The target, a YdhG-like domain-containing protein from the Terrabacteria group: MAAKQPAMSPSDLPVEEVLDRASGPRRAEADELLAMLGEVSGEEPVVWAGRIIGFGEYAYSYESGHRGRAPRLAFAPGPRQHTIYLPDDFSERWPDLVAGLGPHRASKVCLYLTRLTGVNRDALRTLLERTLADTRA

The starting design, a 74-residue minibinder: QNVILDIQKFKTAEELLEVVKEELKKGVNVSFTSEKLSEPDIILLLSVVEDYQDGLGVSEKFLLKSMQRMIDKQ

The two are predicted to dock like this:
């Protein structure tokens, strides 16, 4: 059997196993993020790709005809930071929200939070609401 | 510090892997871009890289195969 490649697909892995990747005070913070994304989406959490906690689902396709699935909202707790997945170029799309977010680092598609201390929860919730609107099935 | 790597500029998964390994040694965040890949596939690759960096069950072989899959999708 060929070695299994990771796939962006849902599974029945326990969500608690992924939450337990968060170390120390981040463990309770992961519970808070779980609750927030669940509330914003109205969806139950599902583990995707063995490491991502996702909420909701949408489909996408390539021009080649290859198809995939993805969660509508998603985050990944970890030993050094929380990773929250946001729409491409979110910092450029919503600069005032990101500027008011509190301590963070950002890439094109990821918001990284070492801790939730000092993070503006209303701004984060708004970013998640904007993300959900982009992925409405 | 962030380094954005354009996956389209790499001919092989081995070349991409070596650049990613060098950047991770520097302690910088690595992210990816590609006009040919969907956002979920970029996110998937990033998640594998992060687990590799954090020692969470991702071997170098696994990371290489993940990169090869992304190159092949382009």

The binder's second helix lies across the site, from the target's Y60 and Y62 at one end to its R21, R51 and R80 at the other. The binder's strands meet the target loop around S107, and its third helix rests near the target's P6.

All structures and outcomes here are model predictions, not experimental results. Each round is compared with the parent, the best design so far, and only improvements carry forward.

Round 1 pairs K36V with D41M. The binder's loop residue K36 grazes target Y62, while D41, in helix 2, hydrogen-bonds to target Y60 and Y62. The modelled interface deteriorates sharply. The binder can no longer be placed reliably; losing the bonds to the tyrosines may matter, but neither swap can be singled out.

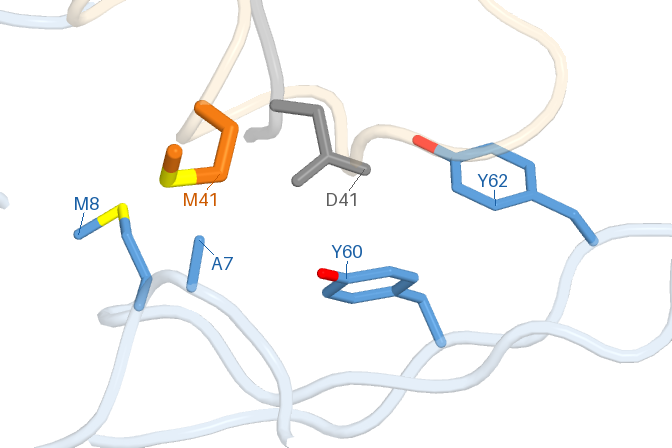
D41M, with the old side chain in gray, the new in orange, and target A7, M8, Y60 and Y62 in blue. In every panel, a dashed line is a polar contact in that particular model; the description keeps to bonds found in a majority of the models.

Round 2 tries D51K in helix 2, where the aspartate forms salt bridges with target R21 and R51. This is predicted to destabilize the complex severely. No convincing arrangement emerges, probably because a positive charge replaces the arginines' negative partner.

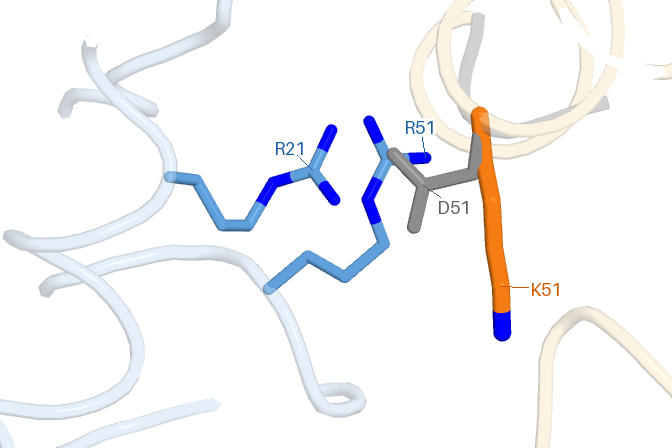
D51K beside target R21 and R51.

In round 3, N2V replaces a strand 1 asparagine that hydrogen-bonds to the backbone of target A106. The modelled interface improves, and the swap is kept. Valine sits against target S107 and Y112, suggesting that nonpolar packing is worth more here than the hydrogen bond.

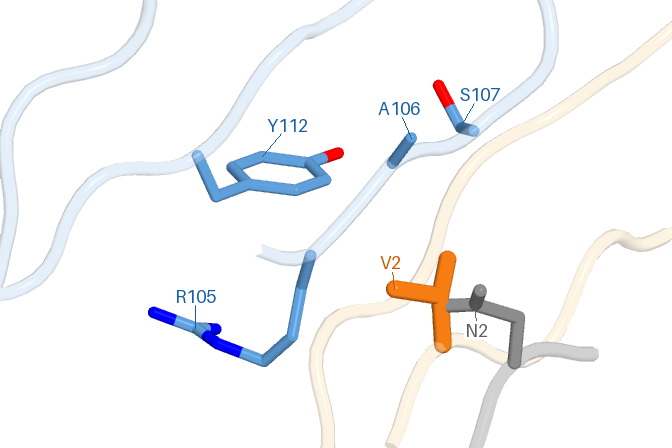
N2V with target R105, A106, S107 and Y112.

Round 4 makes F62Y in helix 3, where the ring rests on target P6. The swap is expected to hurt. Tyrosine touches target Q5 as well as P6, but its hydroxyl may be unwelcome in a spot suited to a nonpolar ring.

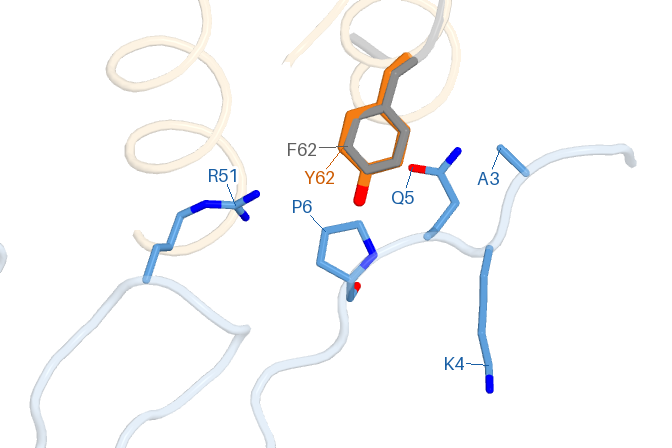
F62Y near target A3, K4, Q5, P6 and R51.

Round 5, I4K, changes a strand 1 isoleucine lying against target S107. The design is far less likely to bind, by the model. Lysine finds no lasting partner, and the binder's Q53 stops packing against target R80. The branched isoleucine probably supports both the strand and its contact.

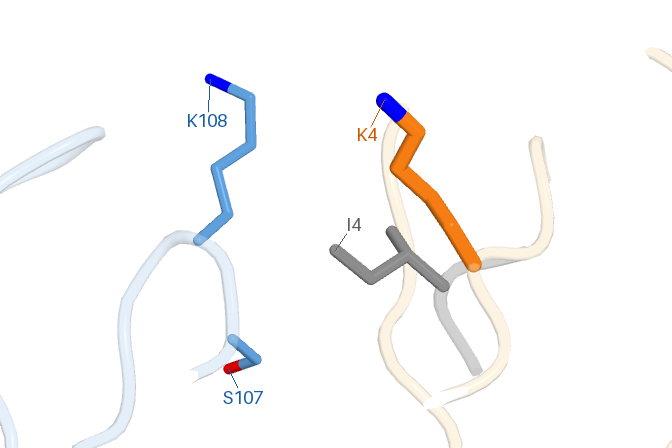
I4K beside target S107 and K108.

Round 6 combines F62K and R69A in helix 3, where F62 leans on target P6 and R69 brushes target Q5. Together they are expected to reduce affinity. Neither new residue holds a contact. Lost ring packing is a plausible cause, though this round cannot separate the swaps.

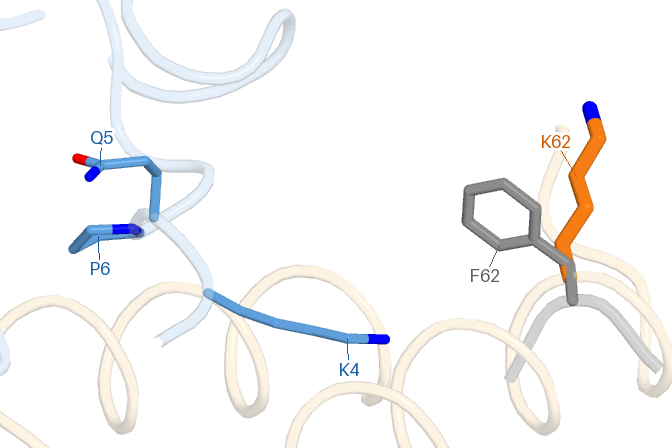
F62K with target K4, Q5 and P6.

Round 7 brings N29F to strand 2, where asparagine hydrogen-bonds to target Q81 and R105 and touches Y112. The modelled interface deteriorates. Phenylalanine meets the same residues but cannot make those hydrogen bonds, which likely explains the cost.

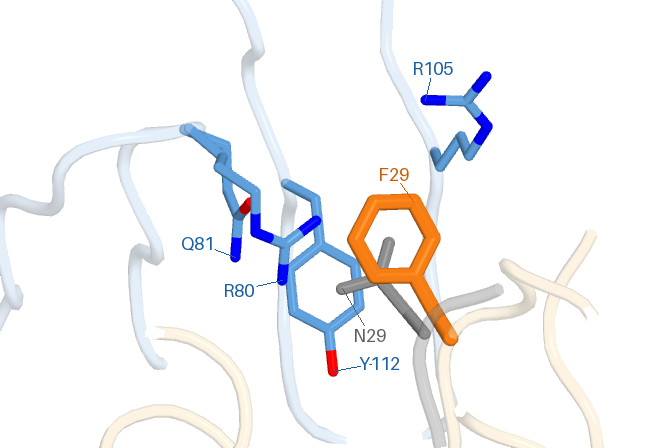
N29F among target R80, Q81, R105 and Y112.

Round 8 joins D54F and F62Q. In helix 2, D54 lies against target P79 and forms a salt bridge with R80; the binder's F62 covers target P6. The pair is predicted to destabilize the complex. F54 keeps the packing without the salt bridge, and Q62 trades ring packing for a hydrogen bond to the backbone of target A3. Either loss could be responsible.

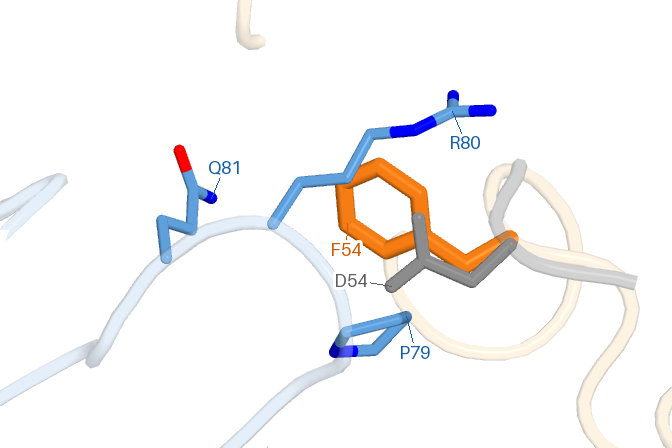
D54F beside target P79, R80 and Q81.

Round 9 tests E50N in helix 2, where glutamate hydrogen-bonds to target T83. The swap is expected to enhance affinity and joins the parent. Asparagine only skims target T83, Y85 and Y112, so the contacts do not explain the gain. It may avoid the cost of partly burying a charge.

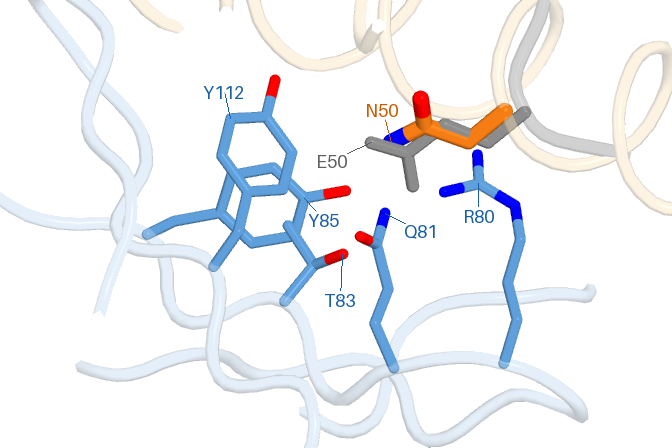
E50N with target T83, Y85 and Y112.

Round 10, D51A, returns to the binder aspartate that bridges target R21 and R51. Predicted affinity falls steeply. Alanine scarcely reaches target R51, and the salt bridges vanish. Since removing the charge and reversing it are both costly, the negative charge itself seems to matter.

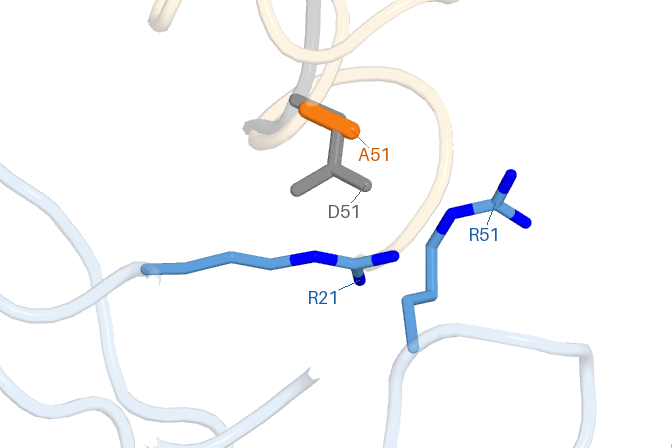
D51A beside target R21 and R51.

In round 11, Q53R replaces a helix 2 glutamine that rests against and hydrogen-bonds to target R80. This is expected to hurt badly. The new arginine sits close to R80, making repulsion between positive charges the likely reason.

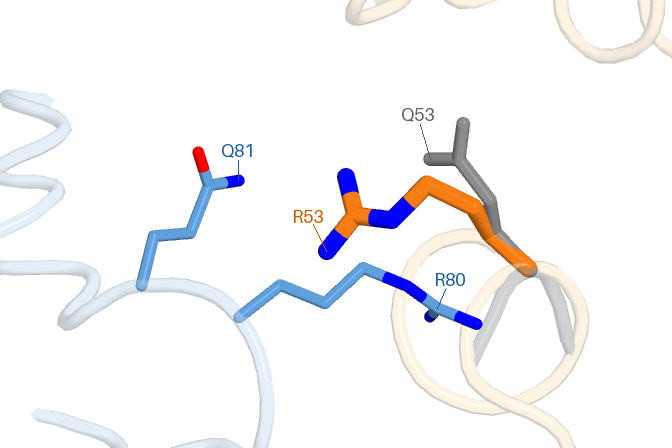
Q53R near target R80 and Q81.

Round 12 makes S38P in the loop before helix 2, where serine touches target Y60 and Y62. By the model, this design is more likely to bind, and it becomes the parent. Proline meets the same tyrosines; its ring may suit their aromatic faces or stiffen the entry to the helix.

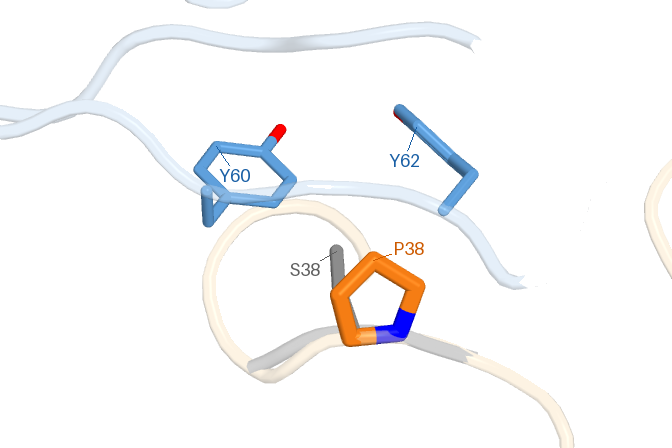
S38P with target Y60 and Y62.

Round 13 tries S31N in strand 2, where serine hydrogen-bonds to target S107. The change is expected to reduce affinity. Asparagine bonds to the backbone of S107 and touches target K108, but the binder's I4 leaves S107 and its N29 loses the bond to target Q81. The larger side chain may displace its neighbours.

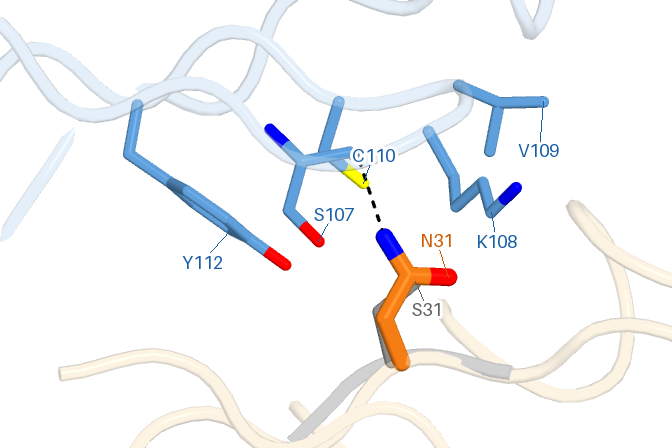
S31N among target S107, K108, C110 and Y112.

Round 14 couples E39V and L46I in helix 2. E39 touches target P87, D88 and V109 and hydrogen-bonds to the D88 backbone, while L46 meets target C110. The pair is predicted to stabilize the complex, and both are kept. V39 touches D88 and bonds through its backbone to target Y62, I46 stays on C110, and the binder's P38 and K73 reach target H66. Removing a negative charge near D88 may help, but neither swap is tested alone.

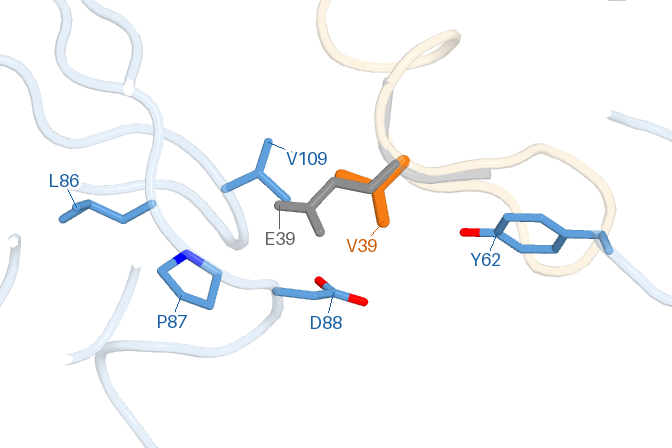
E39V with target Y62, P87, D88 and V109.

Round 15, S31E, again replaces the serine bonded to target S107. The modelled interface deteriorates. Glutamate hydrogen-bonds to target S107, Y112 and the K108 backbone, yet the binder's I4 and N29 lose the same contacts as with S31N. Extra bonds apparently do not make up for extra bulk.

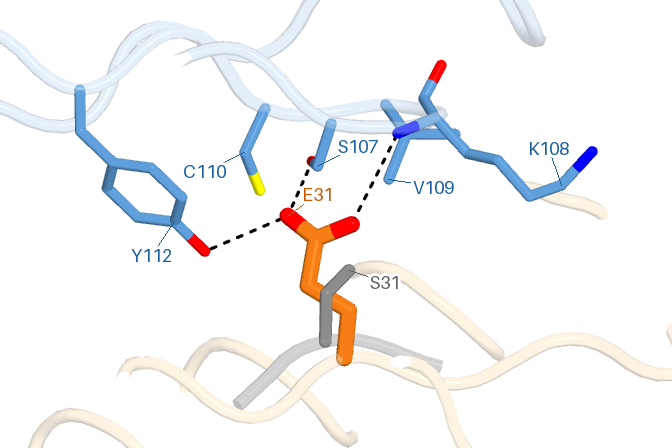
S31E among target S107, K108, C110 and Y112.

Round 16 makes R69A alone, at a helix 3 arginine now just grazing target P6. Predicted affinity is essentially unchanged, so the parent stays. Alanine touches target Q5. The arginine seems dispensable, which points to F62K as the cost in round 6, although the parent has since changed.

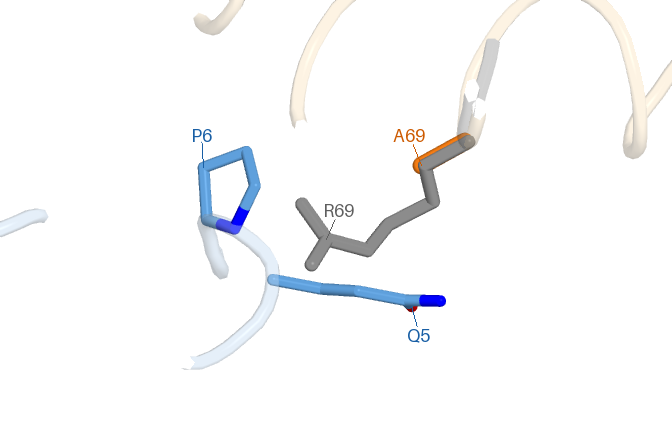
R69A beside target Q5 and P6.

The best design carries N2V, S38P, E39V, L46I and E50N. By the model, it is far more likely to bind than the start, and its interface is predicted with confidence.

Its sequence: QVVILDIQKFKTAEELLEVVKEELKKGVNVSFTSEKLPVPDIILLISVVNDYQDGLGVSEKFLLKSMQRMIDKQ

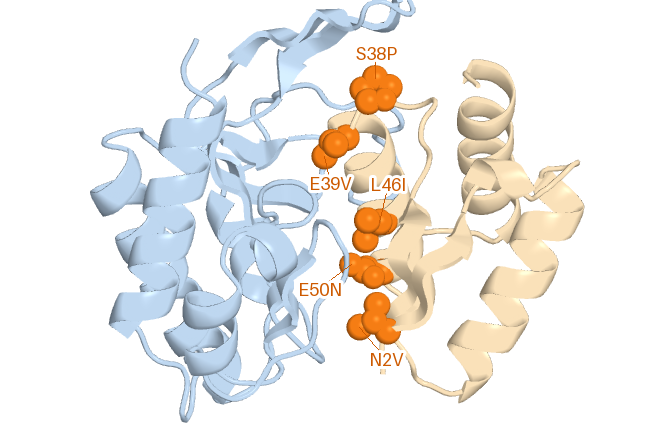
The final complex, with the target pale blue, the binder pale orange, and side chains that differ from the start as orange spheres.

Against this target, the predictions favor a second helix that complements the arginines: aspartate at binder position 51 for target R21 and R51, and neutral glutamine at 53, probably with aspartate at 54, for target R80. Along that helix, they prefer asparagine to glutamate at 50, valine at 39 together with isoleucine at 46, and proline leading in at 38 against the target's tyrosines.

On the binder's strands, they favor branched nonpolar residues at 2 and 4, a hydrogen-bonding asparagine at 29 and a small serine at 31. In helix 3, phenylalanine at 62 suits target P6. The changes to avoid, by the model, are positive charge at binder positions 4, 51 or 53, loss of the acid at 51, a nonpolar ring at 29, added bulk at 31 and a more polar side chain at 62.